The target is a YqcC family protein from Halopseudomonas sp.

Target sequence: MKKAGWEEMRLALIDLERELQALDLWSVQPPTSTQMASSQPFCVDTMAFAQWLQWIFIPRMHSLAGQRLPLPGNCQIKPMGEQSLLYLGRRQNDLLRALARVDRLATDLA

Starting binder: DDRESRERIYRIQRRLRKRLNDNNPFEALKLIIELRKSGEISKEEFKVLLFFLYFQSPDEDALKEILKVSN

The predicted pose of the binder on its target:
């Protein structure tokens, strides 16, 4: 487990993608370059949290996992999800568990 | 207090976003390094800003430099 921590992270990212798809939060169109250039942190004025996960976070985490590089800083994406996804009620539970798994694995790999 | 720290982080993140939008990712990294050296931000605030830069910077060379600083 701990020696294969990046493989566990890769699996967690795949599960996160599946949870986003199950909730119809996986988009087919990428954000525009204008949305990516938002003046706000994490592009919150131009991009939903699920879009940030899909088009920025997940691909970069796969790149880190493929290179087995340590994660920079502190990864706490579950709290971001809790705030952004309240409207889903109980439907958010599996997605939040997937986010929590990513956070836990990131702590072990930092 | 936590509110003051979050507001400080938010203002710095806007400054970093501006530099990223101007294609100056290395200047963005230098900014938070200098803020850390001067004591204007704590070690924990620095880690928050490193995460932000890593997941917002488009430049692969800047990403590598951020990783070096983070470790």
């Amino acid at each position: 487990m701990k020696k294969a921590g990046w493989e566990e992270m890769r699996l967690a990212l795949i599960d996160l993608e599946r949870e986003l798809q199950a909730l119809d939060l996986w988009s087919v169109q990428p954000p525009t370059s204008t949305q990516m250039a938002s003046s706000q942190p994490f592009c919150v004025d131009t991009m939903a949290f699920a879009q940030w996960l899909q088009w920025i976070f997940i691909p970069r985490m796969h790149s880190l996992a493929g290179q087995r590089l340590p994660l920079p800083g502190n990864c706490q994406i579950k709290p971001m999800g809790e705030q952004s996804l309240l409207y889903l009620g109980r439907r958010q539970n599996d997605l939040l568990r997937a986010l929590a798994r990513v956070d836990r694995l990131a702590t072990d790999l930092a | 207090d936590d509110r003051e720290s979050r507001e400080r982080i938010y203002r710095i993140q806007r400054r970093l976003r501006k530099r990223l939008n101007d294609n100056n990712p290395f200047e963005a990294l230098k900014l938070i390094i200098e803020l850390r050296k001067s004591g204007e931000i704590s070690k924990e605030e620095f880690k928050v800003l490193l995460f932000f830069l890593y997941f917002q910077s488009p430049d692969e060379d800047a990403l590598k430099e951020i990783l070096k600083v983070s470790n």

All structures and binding effects here are computed predictions, and none was measured.

## Mutant 1: L50P

Binder L50, in helix 3, only grazes target G73. Would L50P be preferred over the starting design, our first reference?

Result: No, the reference is predicted to bind far better. The mutant has no reliable modelled pose. Proline lacks a backbone NH and probably disrupts this interface helix.

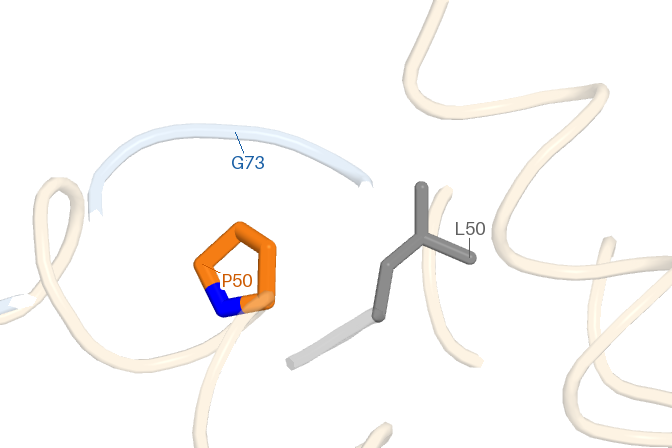
L50P near target G73, with the old side chain gray, the new one orange and target residues blue. Throughout, dashed lines are the polar contacts of just the one model drawn; the text goes by what most predictions agree on, which may be fewer bonds.

## Mutant 2: F55M

Binder F55, in helix 3, rests against target F57, R60 and M61. How does F55M compare with the reference?

Result: Its predicted affinity is about the same, so the reference stays. M55 keeps those partners, although binder F51 loses target F42. This site seems to accept a hydrophobic side chain without a ring.

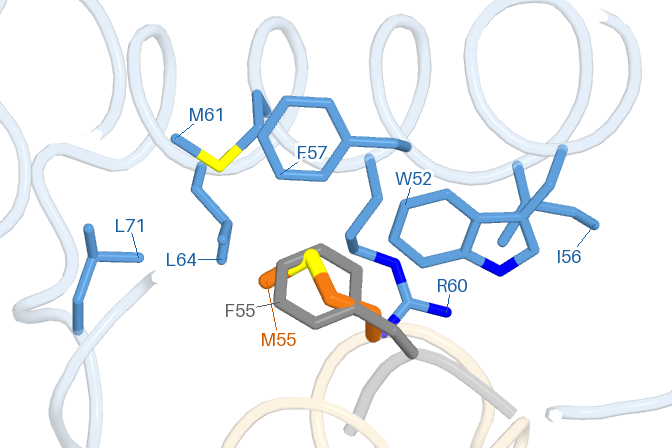
F55M among target F57, R60 and M61.

## Mutant 3: Y10M, N21R, N71H

In helix 1, binder Y10 hydrogen-bonds to target Q40 and touches P41, while binder N21 bonds to target A37's backbone. The binder's terminal N71 brushes target P70. Is this mutant tighter or looser?

Result: Tighter, by prediction, and it becomes the reference. The pose shifts, leaving M10 and R21 without stable contacts. H71 lies against target P70 and bonds to L71's backbone, while binder R6 and F52 gain target Q83 and M80, respectively. These additions may outweigh the losses, but no swap is tested alone.

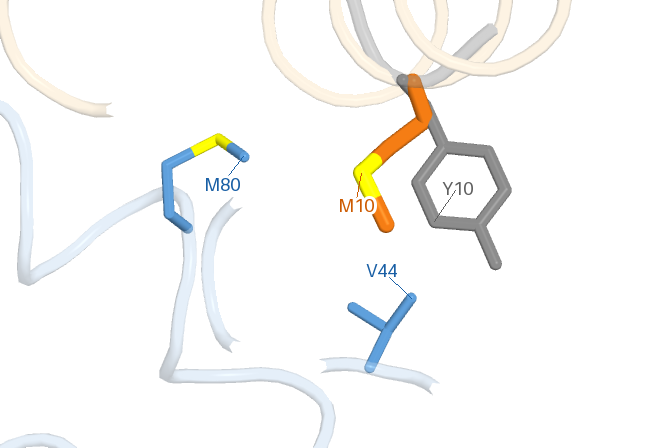
Y10M near target V44 and M80, with the old binder laid onto the new pose.

## Mutant 4: Y54M, E60P

Binder Y54, in helix 3, contacts target R60, L64 and P72. Binder E60, in helix 4, has no lasting partner. Would this pair be preferred?

Result: No, the reference is predicted to bind better. In a shifted pose, M54 keeps the backbone bond to target R60 and touches L64, L71 and P72. P60 has no partner. The proline may disturb helix 4, though either swap could be responsible.

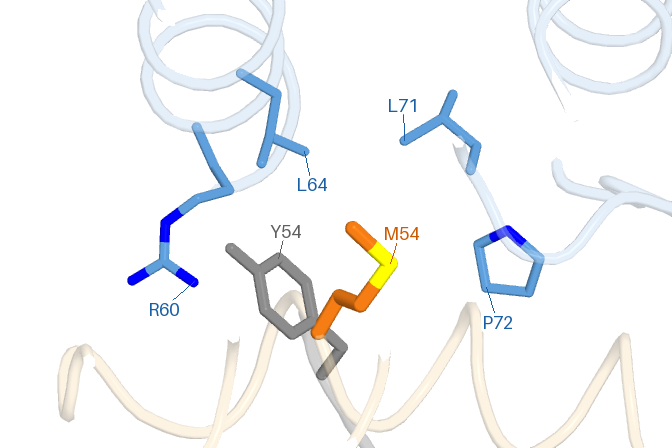
Y54M beside target R60, L64, L71 and P72.

## Mutant 5: R6D, F51S, Y54F

Binder R6, in helix 1, touches target P79 and hydrogen-bonds to Q83. Binder F51, in helix 3, sits among target W52, F57, G73, N74, C75 and I77. Binder Y54 meets target R60, L64 and P72. How does this mutant compare?

Result: It falls far short in predicted affinity, with no dependable pose. Small, polar serine probably leaves F51's largely hydrophobic site unfilled, although the other swaps may contribute.

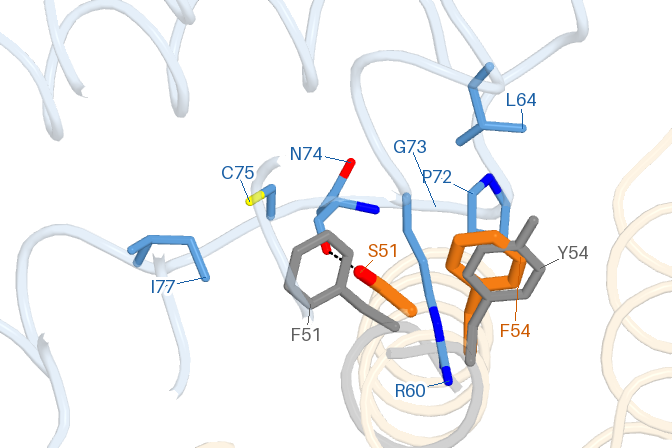
F51S and Y54F near target R60, L64, P72, C75 and I77.

## Mutant 6: Y54F, F55Y, L67I

Binder Y54 and F55 together cover target W52, F57, R60, M61, L64 and P72. Binder L67, in helix 4, touches target P72. Is this mutant tighter or looser?

Result: Far looser, as modelled, and it cannot be placed confidently. The swaps look conservative, but a hydroxyl at 55 may be costly in such oily surroundings. Y54F and L67I remain suspects too.

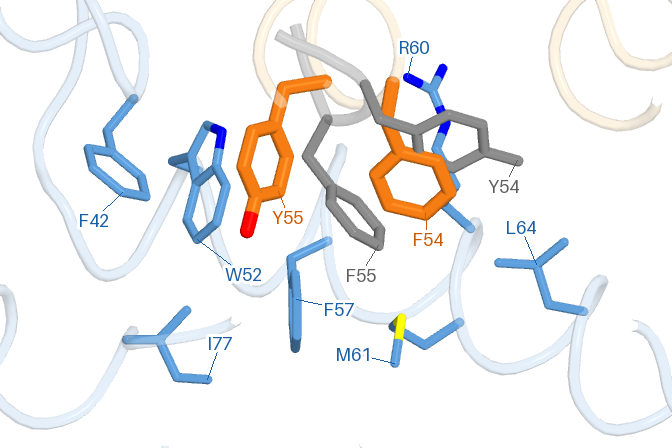
F55Y and Y54F near target W52, F57, R60, M61 and L64.

## Mutant 7: F55L, L63A, L67F

Binder F55 contacts target W52, F57, R60 and M61. In helix 4, binder L63 leans on target R60, and binder L67 on target P72. Would these swaps be preferred?

Result: No, predicted binding favors the reference. L55 loses target M61, A63 has no persistent contact, and F67 moves to target L69 and P70. Thinner packing around target R60 and M61 may explain the decline.

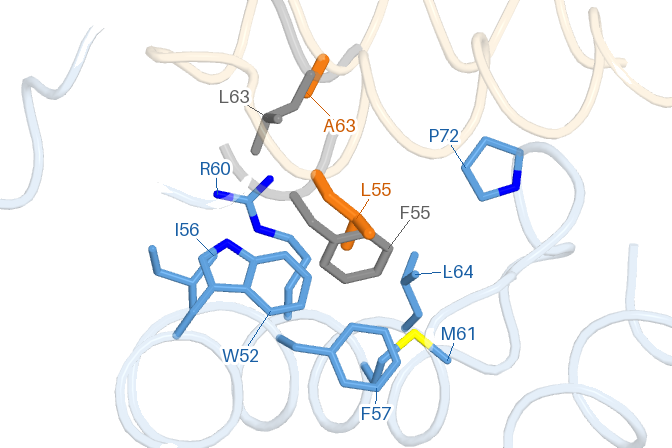
F55L and L63A near target W52, F57, R60 and M61.

## Mutant 8: F52Y, L67F

Binder F52, in helix 3, touches target F42 and M80, while binder L67 meets target P72. How does this pair compare?

Result: It falls short of the reference in computed affinity. Y52 loses both partners, and F67 again turns to target L69 and P70. The added hydroxyl may suit the nonpolar site poorly, but L67F could share the cost.

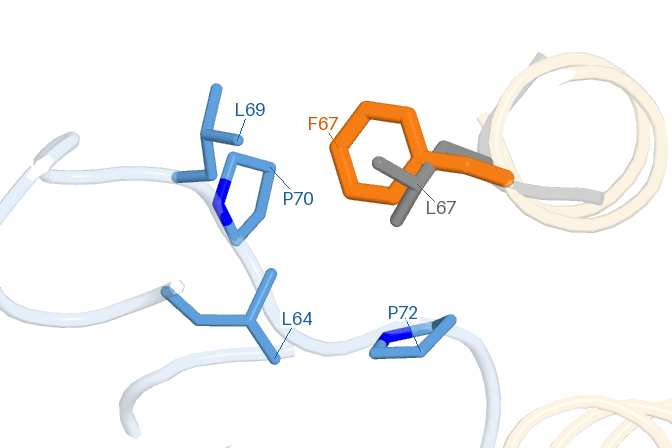
L67F near target L64, L69, P70 and P72.

## Mutant 9: V48M, Y54M, F55I

In helix 3, binder V48 touches target Q76, while binder Y54 and F55 span the patch from target W52 to P72. Is this mutant tighter or looser?

Result: It is predicted to be tighter and becomes the reference. M48 adds target N74, M54 holds L64 and P72, and I55 meets W52, F57 and M61. The pose shifts, bringing binder M10 onto target P41, F42 and M80. Slimmer hydrophobic side chains may let the binder settle better, though the credit belongs to the set.

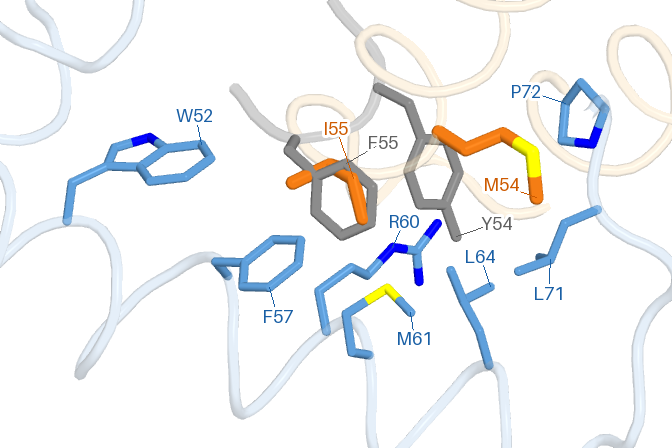
F55I and Y54M beside target W52, F57, M61, L64 and P72.

## Mutant 10: R21Y, I55E, L67M

Binder R21 now touches target S39, binder I55 meets target W52, F57 and M61, and binder L67 contacts target L69. Would this mutant be preferred?

Result: No, the reference is expected to bind far better. No convincing pose emerges. Burying glutamate's charge among hydrophobic residues is a likely cause, though it is not isolated.

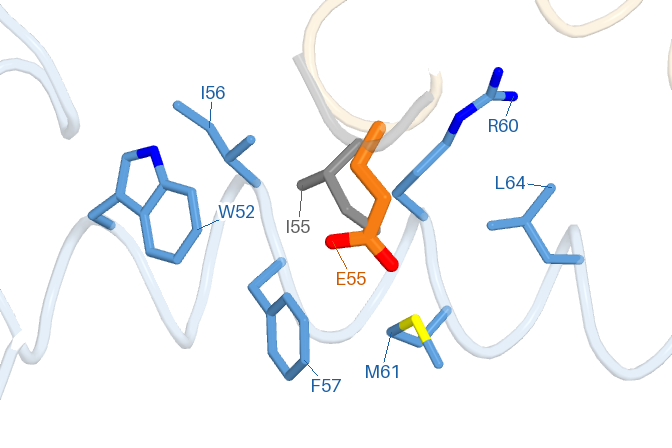
I55E near target W52, F57 and M61, with the mutant laid onto the earlier pose.

## Mutant 11: R17L

Binder R17, in helix 1, hydrogen-bonds to the backbone of target M36 and S38 and touches S39 and Q40. How does R17L compare?

Result: It outperforms the reference in predicted affinity and replaces it. L17 gives up those bonds but lies along target S39, Q40 and P41. A compact nonpolar side chain probably suits this loop, since exposed hydrogen bonds must compete with water.

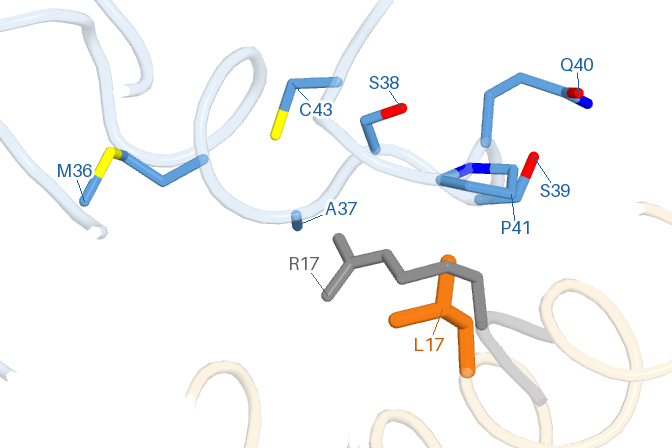
R17L along target S39, Q40 and P41.

## Mutant 12: M54Y, D61E

Binder M54 touches target L64 and P72, with a backbone bond to R60. Binder D61, in helix 4, has no regular partner. Is this mutant tighter or looser?

Result: Much looser, by prediction. Y54 adds target L71 and a bond to P70's backbone, and E61 stays unengaged. However, binder L50 loses target P72, and binder F51 loses target L71 and G73. Tyrosine served in earlier references, so it may crowd its neighbors only in this arrangement. D61E's share is unknown.

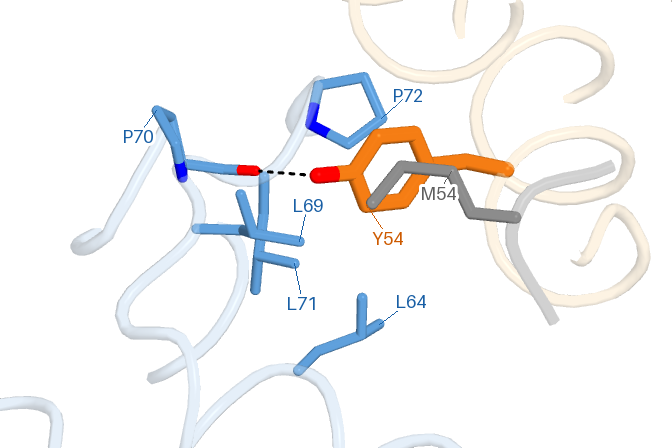
M54Y near target L64, P70, L71 and P72.

## Mutant 13: L17V, E60M, S70E

Binder L17 covers target S39 to P41. In helix 4, binder E60 now forms a salt bridge with target R60, and binder S70 touches target P72. Would this mutant be preferred?

Result: No, the reference has the better predicted binding. V17 keeps the same partners, M60 only rests against target R60, and E70 loses contact. Losing the charge pair and the P72 contact plausibly hurts.

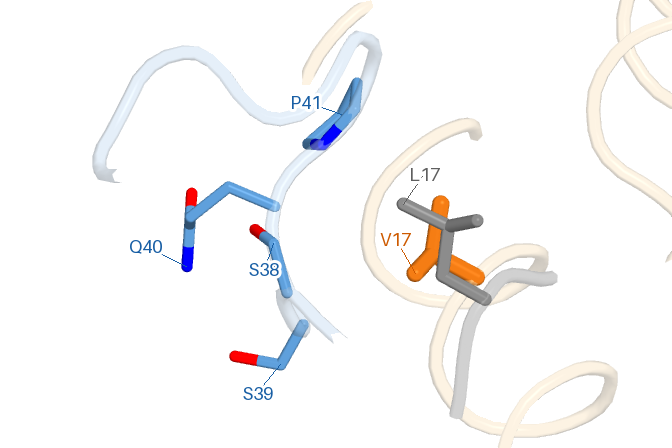
L17V beside target S39, Q40 and P41.

## Mutant 14: F51N, Q56D, S57M

Binder F51 nestles among target M61, L71, P72, G73, C75 and A106. Binder Q56 skims target F42 and W52, and the backbone of binder S57, in a loop, bonds to target R60. How does this mutant compare?

Result: Its predicted affinity falls far short, and its pose is uncertain. As in mutant 5, a polar residue at 51 is a likely but unproven cause.

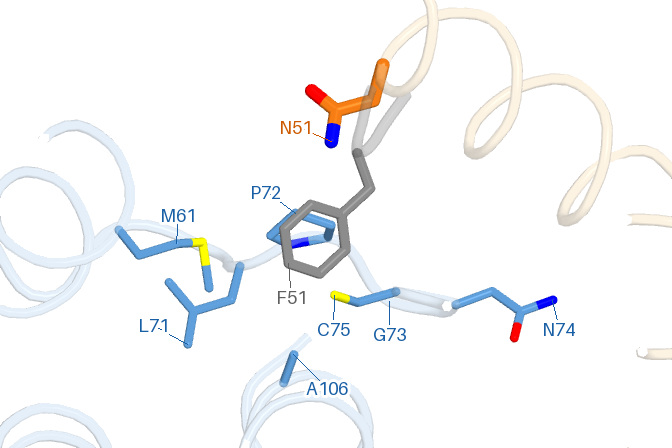
F51N among target M61, L71, P72, C75 and A106.

## Mutant 15: F51A

Binder F51, in that same pocket, now changes alone. Is F51A tighter or looser?

Result: Looser, as computed. A51 keeps target L71, P72 and C75 but no longer reaches M61, G73 or A106. The ring itself therefore appears to matter, probably by filling the pocket.

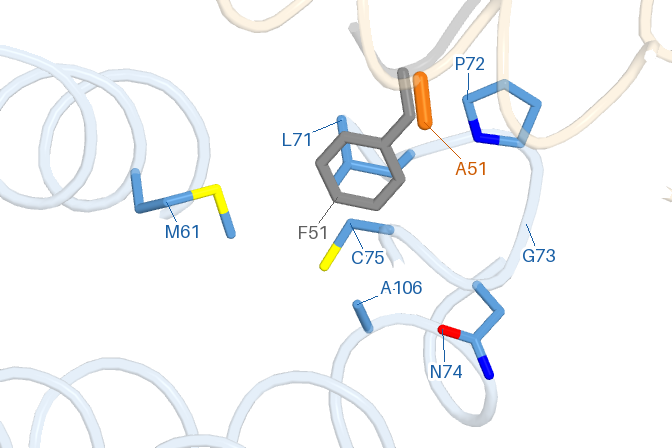
F51A among target M61, L71, P72, C75 and A106.

## Mutant 16: R6V, E44G

Binder R6 now scarcely reaches target Q83. Binder E44, in helix 3, bonds through its backbone to target N74. Would this pair be preferred?

Result: Yes, it is predicted to bind better and becomes the reference. V6 settles against target M80, and G44 keeps the backbone bond, which needs no side chain. The new hydrophobic contact may help, but the swaps are not separated.

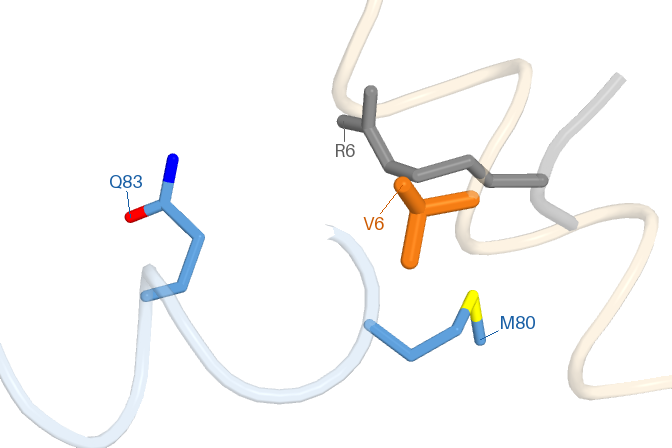
R6V near target M80 and Q83.

## What the predictions favor

Mutant 16 is the best design, with a confidently modelled interface and far better predicted binding than the start. It carries R6V, Y10M, R17L, N21R, E44G, V48M, Y54M, F55I and N71H.

Final binder: DDRESVERIMRIQRRLLKRLRDNNPFEALKLIIELRKSGEISKGEFKMLLFFLMIQSPDEDALKEILKVSH

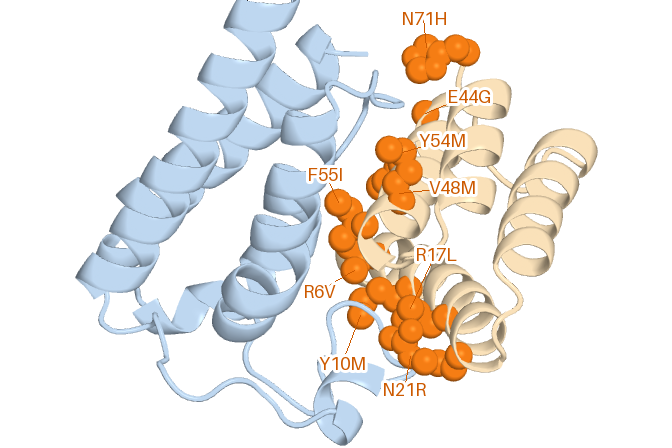
The final complex, with the target pale blue, the binder pale orange and changed side chains as orange spheres.

The predictions favor a hydrophobic helix 3. Binder F51 should stay large to fill the pocket around target M61, L71, C75 and A106. Binder F52 covers target P41 and F42, and binder M54 covers target L64 and P72. Position 55 suits a nonpolar residue, such as isoleucine, against target W52, F57 and M61.

In helix 1, leucine is favored over arginine at 17, and binder V6 and M10 meet target M80. Backbone bonds to target R60 and N74 and helix 4 packing along target L69 to P72 complete the interface.

The predictions disfavor proline at binder position 50 and alanine at 51. On weaker evidence, from combined swaps, they also discourage polar or charged groups at 51, 52 and 55, restoring tyrosine at 54, and replacing E60 or L67.